# Mutating a nanobody against a bacterial DUF3303 domain-containing protein

The site on this bacterial DUF3303 domain-containing protein posed a problem of mixed chemistry. Its mostly helical surface placed aromatic and aliphatic side chains among acids, amides and a lysine, so a binder had to cover the greasy parts without leaving nearby charges buried and unpaired. All structures and binding outcomes described here were predicted by computer, and none came from an assay.

Target sequence: MQFMLTWTLHPETFEEALQYFSQLTPEDDREQLGESVTLVGRWNDLVSRTGVAILESDDVSAVNDFCLKWTNVCDMKITPVMNDEKVRALGKSRS

Starting nanobody (VHH): EVQLVESGGGLVQAGGSLRLSCVASGINVENEILAWYRQPPGNERDWVATISKVLIFEADSVKGRFTVSRDNAKNTLYLQMNSLEPEDTATYYCWDKTNKIWGQGTLVTVSS

This is the structural model for those sequences.
Amino acid sequence: MQFMLTWTLHPETFEEALQYFSQLTPEDDREQLGESVTLVGRWNDLVSRTGVAILESDDVSAVNDFCLKWTNVCDMKITPVMNDEKVRALGKSRS
Amino acid sequence: EVQLVESGGGLVQAGGSLRLSCVASGINVENEILAWYRQPPGNERDWVATISKVLIFEADSVKGRFTVSRDNAKNTLYLQMNSLEPEDTATYYCWDKTNKIWGQGTLVTVSS
Repeated sequence: MQFMLTWTLHPETFEEALQYFSQLTPEDDREQLGESVTLVGRWNDLVSRTGVAILESDDVSAVNDFCLKWTNVCDMKITPVMNDEKVRALGKSRS
Repeated sequence: EVQLVESGGGLVQAGGSLRLSCVASGINVENEILAWYRQPPGNERDWVATISKVLIFEADSVKGRFTVSRDNAKNTLYLQMNSLEPEDTATYYCWDKTNKIWGQGTLVTVSS
């Protein structure tokens, strides 16, 4: 199952969060996400202090637990989403 | 010169508690990204926990049992380990991610 994360970084902690993130590697991402959550892709808009990521997981509690680690530095939203394959399959089933 | 010195390891019974210390010199622990890793006998080094000025992360295997913290006045990083299990037996290392410096390690042995 895929989840779209969107966030806005708090201005007062932005530089600290940026410096922290700048030191991370892909291995750090895997460790911090845990075994049940996979990062599909992540993009940041540094000028507006926002970003978006796609996570894949069958464990909504694990997705939320990861996001809650970041809530002292950003406001986050988690939205369930469907990839093209699933959307197309759903559309065909409706005809 | 940056140095990290771990202490507090030892033999403890399963279900017990232990607090590890990592005394730093040449850095200010408040401003660093610091981590604990552990190396079980005959295995690779595993990530345990990371602490920065604003963020804390723990590995799933230790969540709810281990707590990373720091004392800025003593320039010391801590790992509080509760509800210890034999699988927690390892040499524990502190790591300064910013400067890429390891401590020498402290051995923790958890007996049944």

Residues are numbered sequentially along each chain, not by an antibody scheme. In the starting model, the binder's CDR2 residues V54, L55 and F57 covered a patch that included target Y20, F66, W70 and V73. Binder I33 in CDR1 and K97 in CDR3 met target Q23, while framework W47 lay against target E31 and Q32. Each mutant was built on and compared with the best design so far, called the template.

## L55F + I56P

Predicted affinity decreased sharply with L55F + I56P in CDR2. Binder L55 had nestled against target Y20, W70 and V73, while its neighbor I56 only grazed target K69. The mutant could not be placed reliably. A bulkier ring may have crowded the patch, or proline may have distorted the loop.

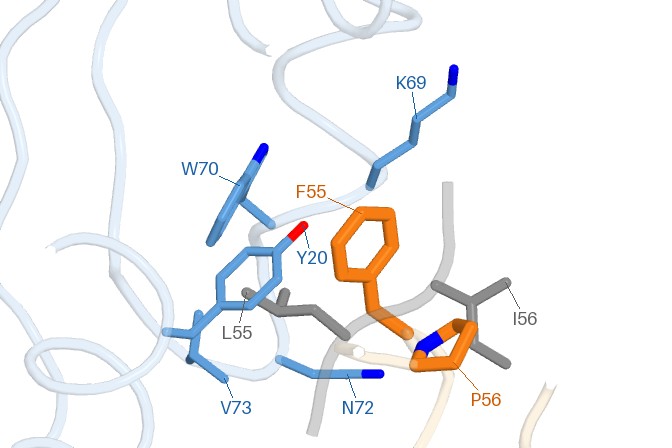
L55F + I56P near target Y20, K69, W70 and V73, with old side chains gray, new ones orange and target residues blue. Dashes in these pictures mark polar contacts in a single prediction; some don't hold up in repeat predictions, and the text doesn't count them.

## L55E + F57I

L55E + F57I was far inferior by the score, with no dependable binding pose. Binder F57 had spanned target Y20, Q32, F66, K69 and W70. Shrinking that ring while putting a carboxylate into leucine's hydrophobic setting probably weakened the center of the interface.

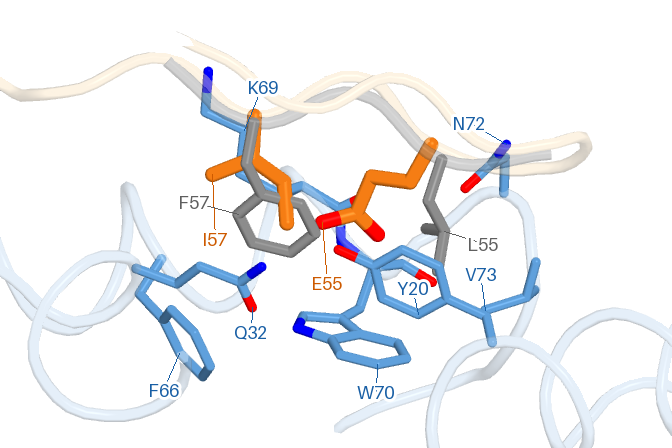
L55E + F57I laid onto the template's pose, near target Y20, F66, W70 and V73.

## I33L + F57Q

Combining I33L and F57Q brought a large decrease in predicted affinity and left the complex uncertain. Binder I33 had rested on target Y20 and Q23, and leucine changed its branching. Glutamine at 57 put a polar amide where a ring had met the target's aromatics, plausibly the costlier change.

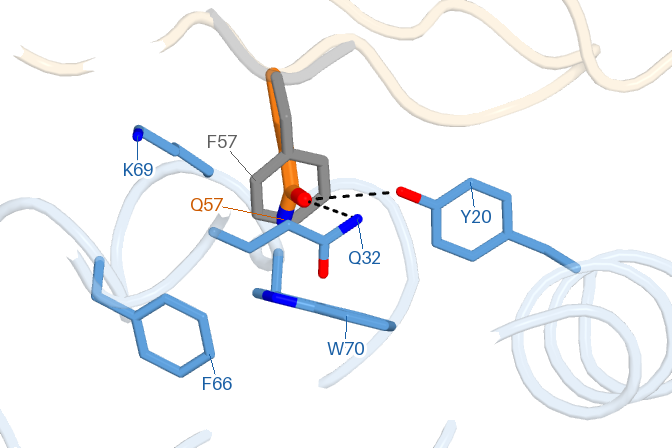
F57Q near target Y20, Q32, F66, K69 and W70.

## I56Y + F57L

The I56Y + F57L mutant scored far below the template, and no convincing pose emerged. Leucine kept binder position 57 hydrophobic but lacked the flat face that had lain against target Y20, F66 and W70. Tyrosine added bulk at the peripheral position 56, which may also have interfered.

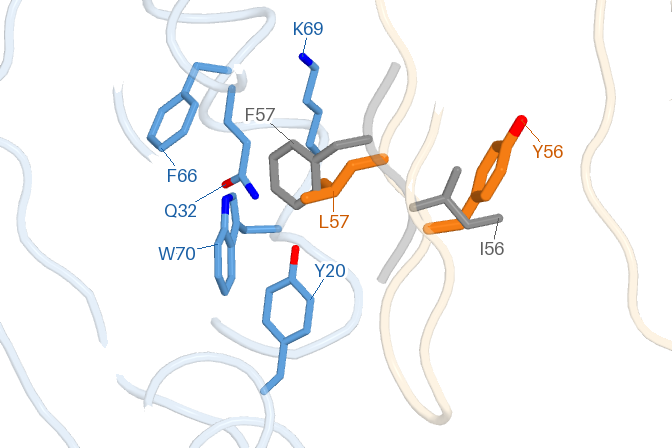
I56Y + F57L near target Y20, F66, K69 and W70.

## T50R + K97L

With T50R + K97L, predicted affinity increased, and this mutant became the template. In CDR2, binder T50 had hardly reached target Y20. Arginine lay against that ring, formed salt bridges with target D28 and E31, and hydrogen-bonded to target Q32. Binder framework Y37 also gained a hydrogen bond to target E31.

Leucine at 97 gave up the lysine's salt bridge to target D28 and its hydrogen bond to the Q23 backbone, keeping only light contact. The new arginine network seemed the likelier source of the gain, though the mutations were not tested separately.

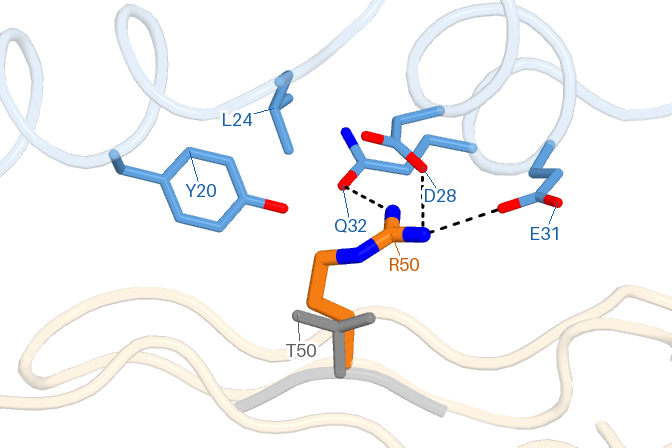
T50R near target Y20, D28, E31 and Q32.

## F57Y + L97Y

F57Y + L97Y proved far inferior by the score. Binder Y57 hydrogen-bonded to target W70 but no longer packed against it or Y20, and binder Y97 settled against target L24. The binder also lost the Y37 bond to target E31 and the L55 contact with target V73. The new side chains apparently shifted the fit at a cost that one hydrogen bond could not repay.

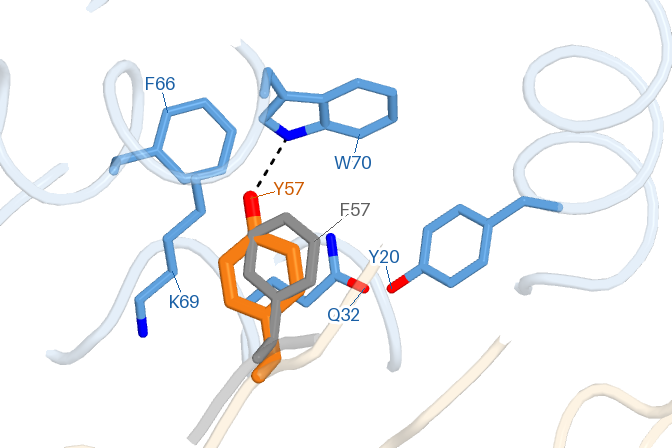
F57Y near target Y20, Q32, F66, K69 and W70.

## R50N + V54L

Predicted affinity decreased for R50N + V54L. Asparagine, short and neutral, merely brushed the target and lost the salt bridges to its D28 and E31. Binder L54 kept valine's contacts with target E16 and V73 and the backbone hydrogen bond to N72, and also reached T13. The contacts therefore pointed to the missing arginine.

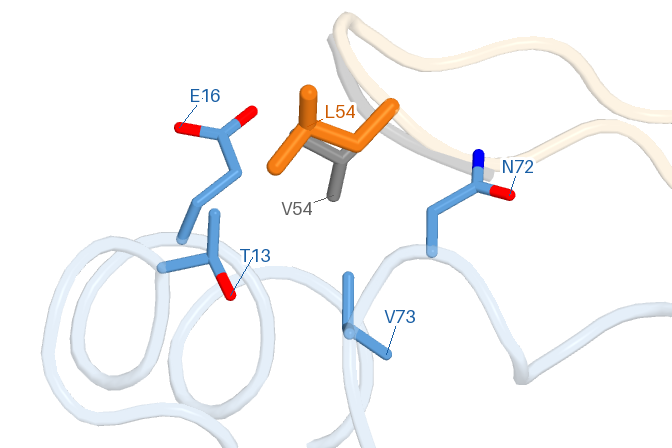
V54L near target T13, E16, N72 and V73.

## E58K + T98E

A steep decrease in predicted affinity followed E58K + T98E, and the pose became unreliable. Binder E58 in CDR2 had been just within reach of target K69, so the charge reversal may have introduced repulsion. Binder T98 in CDR3 had only skimmed target Q23, which left the new glutamate's role unclear.

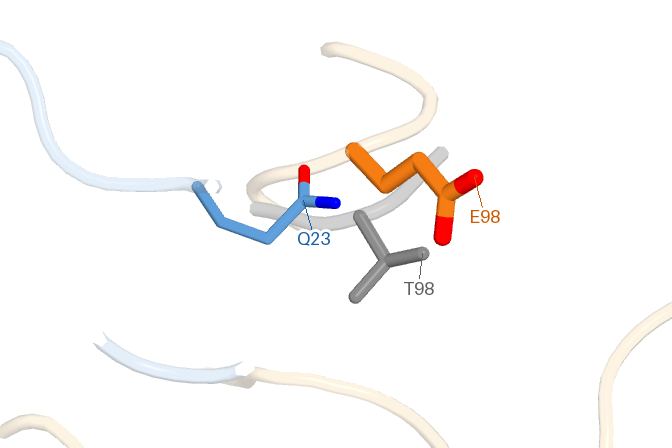
T98E near target Q23.

## L55P + F57W

By the score, L55P + F57W was far inferior, and it had no settled pose. Proline removed the leucine that had reached target Y20, W70 and V73, and it constrained the CDR2 backbone. Tryptophan kept binder position 57 aromatic but may have been too large for the space.

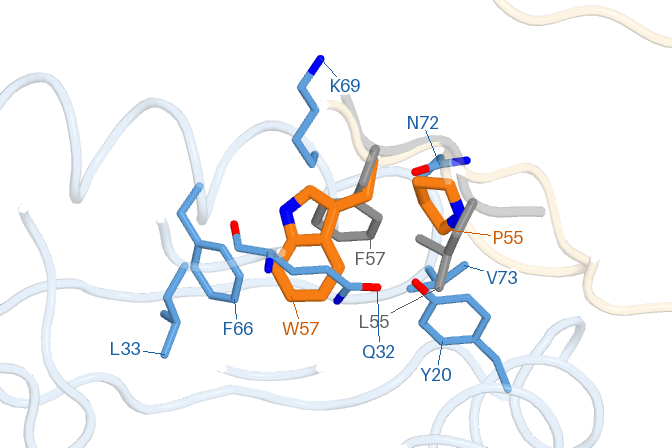
L55P + F57W laid onto the template's pose, near target Y20, Q32, F66 and V73.

## I33W + L97F

I33W + L97F greatly decreased predicted affinity, and the model gave no trustworthy complex. Binder I33 and L97 had both bordered target Q23, the leucine only loosely. Two large rings beside the same stretch of helix may have held the binder away from the surface.

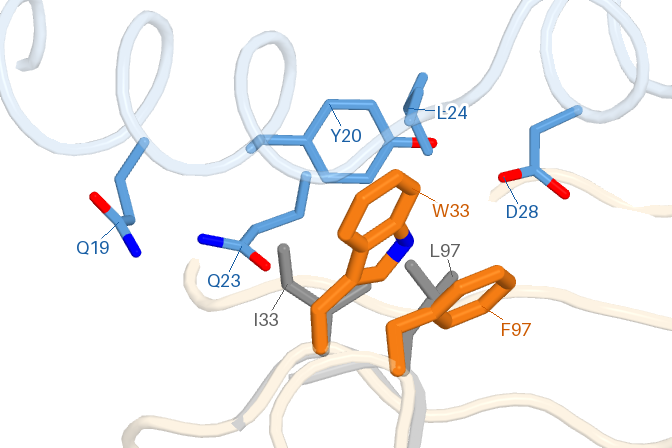
I33W + L97F laid onto the template's pose, near target Y20, Q23, L24 and D28.

## R50P + L55I

The R50P + L55I mutant was far inferior by the score and could not be positioned with confidence. Proline offered nothing to pair with target D28 and E31, and could have disrupted the binder's strand. Any effect of isoleucine's different branching beside target W70 and V73 could not be separated from that.

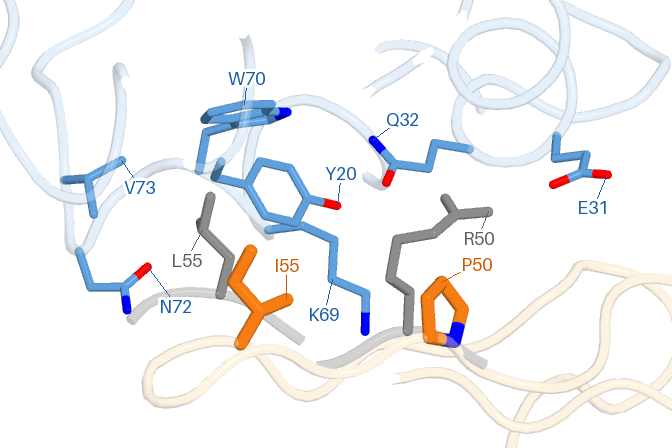
R50P + L55I laid onto the template's pose, near target Y20, E31, W70 and V73.

## R50K + E58A

Predicted affinity fell a long way with R50K + E58A, leaving no reliable pose. Lysine preserved the charge at binder position 50 but lacked the broad guanidinium group that had engaged target D28, E31 and Q32 together. Charge alone may have been insufficient, although alanine also removed an acid near target K69.

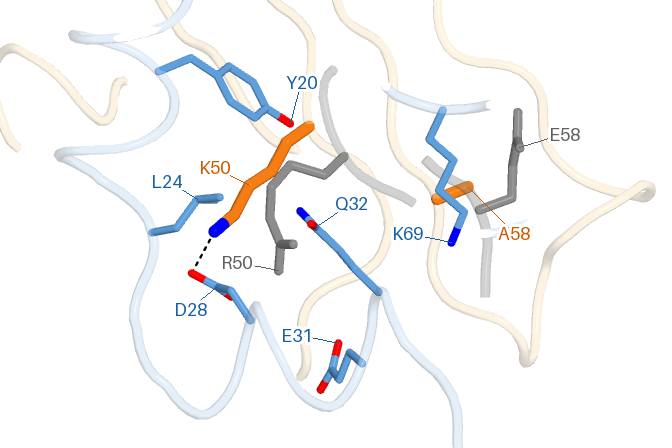
R50K + E58A near target D28, E31, Q32 and K69.

## I33P + L97I

For I33P + L97I, the decrease in predicted affinity was large and the binding mode uncertain. Proline at binder position 33 may have bent CDR1 and lost the contact with target Y20 and Q23. Isoleucine at the lightly engaged position 97 was chemically the milder change.

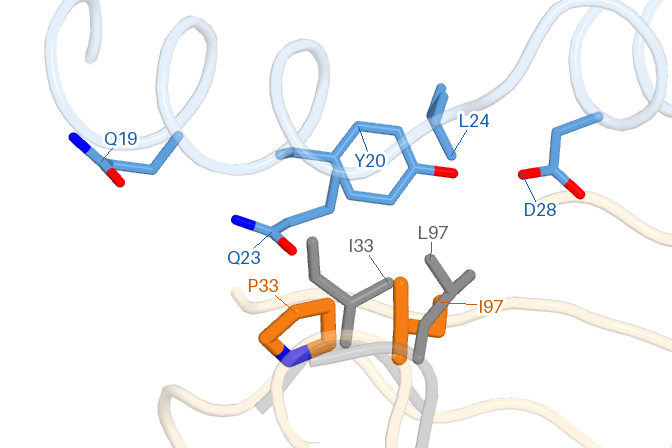
I33P + L97I laid onto the template's pose, near target Y20, Q23, L24 and D28.

## E32H + R50T

E32H + R50T was far inferior by the score, without a credible pose. Binder E32 in CDR1 had made no lasting contact with the target. Restoring threonine at 50 while keeping L97 left neither position able to pair with target D28, which probably contributed.

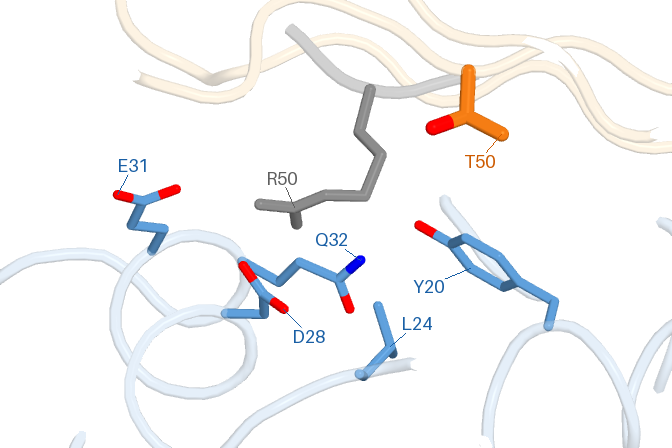
R50T near target Y20, D28, E31 and Q32.

## I33H + R50Y

Introducing I33H + R50Y caused predicted affinity to decrease steeply, and the mutant's placement was doubtful. Tyrosine at binder position 50 could not replace arginine's salt bridges to target D28 and E31. Histidine put a polar ring where isoleucine had met target Y20, a possible further cost.

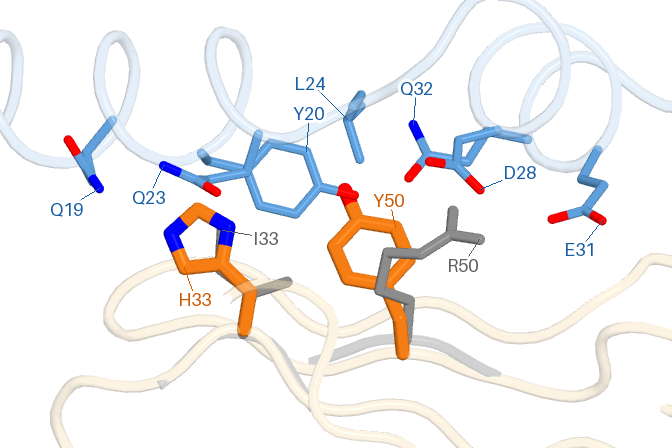
I33H + R50Y laid onto the template's pose, near target Y20, Q23, D28 and E31.

## V54T + F57V

V54T + F57V came out far inferior by the score, with no well-defined complex. Threonine kept the shape of binder V54 but brought a hydroxyl near target V73. Valine at 57 was probably too short to span target Y20, F66 and W70 as phenylalanine had.

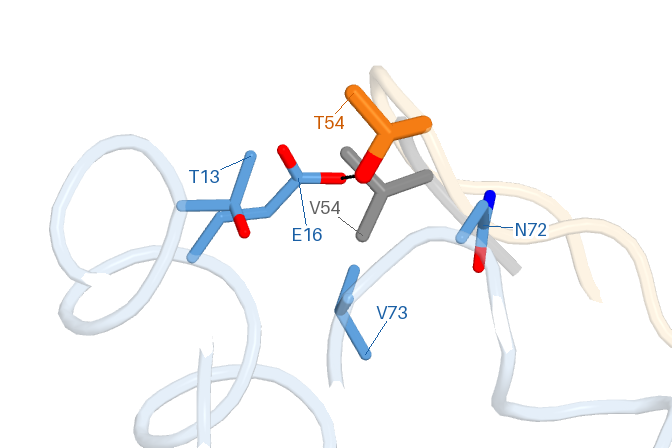
V54T near target T13, E16, N72 and V73.

## E58D + T98P

Predicted affinity increased with E58D + T98P, which became the new template. Where binder E58 had only grazed target K69, D58 formed both a salt bridge and a backbone hydrogen bond with it. Binder P98 sat more firmly against target Q23 than threonine had. The shorter acid may have placed its charge better, and proline may have steadied CDR3, so either could have contributed.

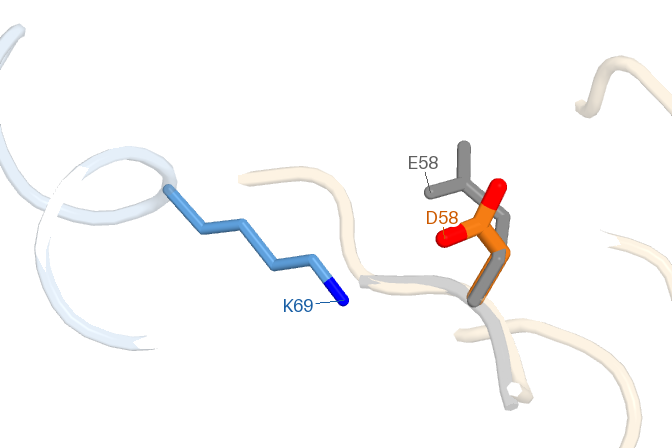
E58D near target K69.

## F57I + L97R

The F57I + L97R mutant showed a large decrease in predicted affinity. Binder I57 still touched target Q32, K69 and W70 but lost Y20. Binder R97 kept the contact with target Q23 and added a salt bridge to D28, while target K69 switched its salt bridge from binder D58 to D60. The added ion pair apparently could not offset poorer packing and this rearrangement.

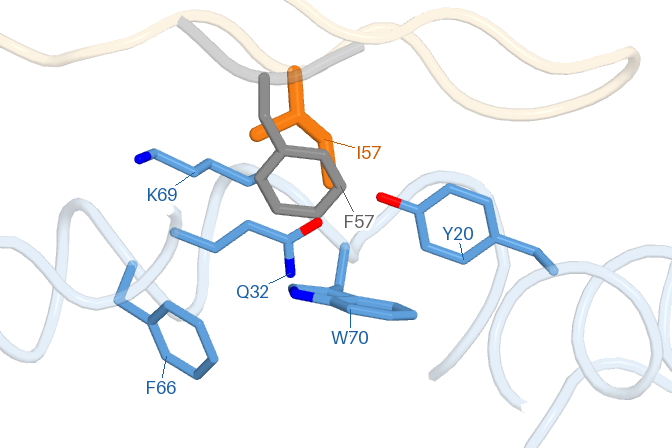
F57I near target Y20, Q32, F66, K69 and W70.

## V54L + L97K

V54L + L97K left predicted affinity essentially unchanged, and the template was kept. Binder L54 again added target T13 to valine's contacts. Binder K97 reached target L24 and regained its salt bridge to D28, but the hydrogen bond from binder Y37 to target E31 disappeared. These gains and losses may have cancelled.

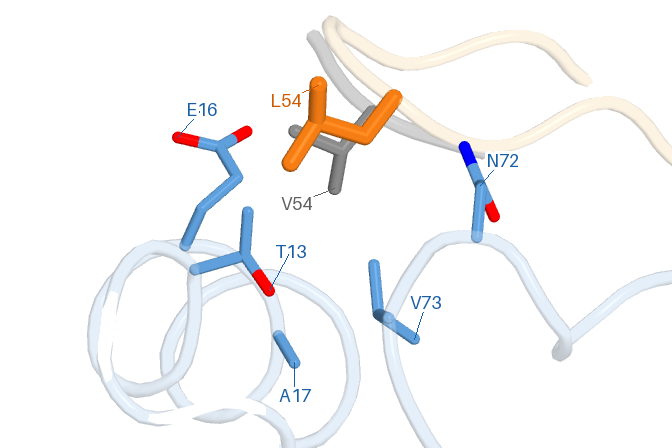
V54L near target T13, E16, N72 and V73.

## What the predictions favored at this site

The best design carried T50R + K97L + E58D + T98P. It was far superior to the start by the score, and its interface was modelled with confidence.

Final nanobody: EVQLVESGGGLVQAGGSLRLSCVASGINVENEILAWYRQPPGNERDWVARISKVLIFDADSVKGRFTVSRDNAKNTLYLQMNSLEPEDTATYYCWDLPNKIWGQGTLVTVSS

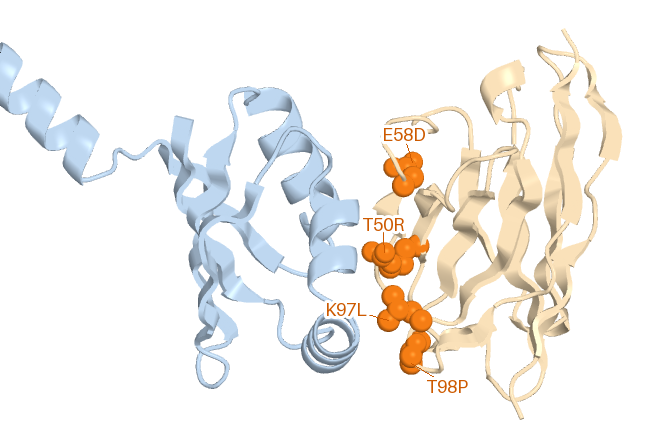
The whole final complex, with the target pale blue, the binder pale orange and side chains that differ from the start as orange spheres.

The predictions favored a hydrophobic CDR2 center, with binder L55 and F57 against target Y20 and W70, and binder I33 bordering Y20 and Q23. Every mutant that altered one of these three scored far lower, although each also carried a second mutation. Binder position 54 appeared to accept valine or leucine beside target V73, both preserving the backbone bond to N72.

Around that center, the models favored matched charges: arginine at binder position 50 for target D28 and E31, aspartate at 58 for target K69, and the unmutated K53 and K63 for target E16 and D65. Framework Y37 and W47 supported the contact around target E31. In CDR3, leucine or lysine at 97 and proline at 98 suited the edge near target Q23.

The changes to avoid, by these predictions, were replacing binder R50, even with lysine, resizing or adding polarity to the hydrophobic center, placing large rings at 33 or 97, and putting a positive charge at 58. Extra hydrogen bonds or salt bridges did not raise predicted affinity when central packing was lost with them.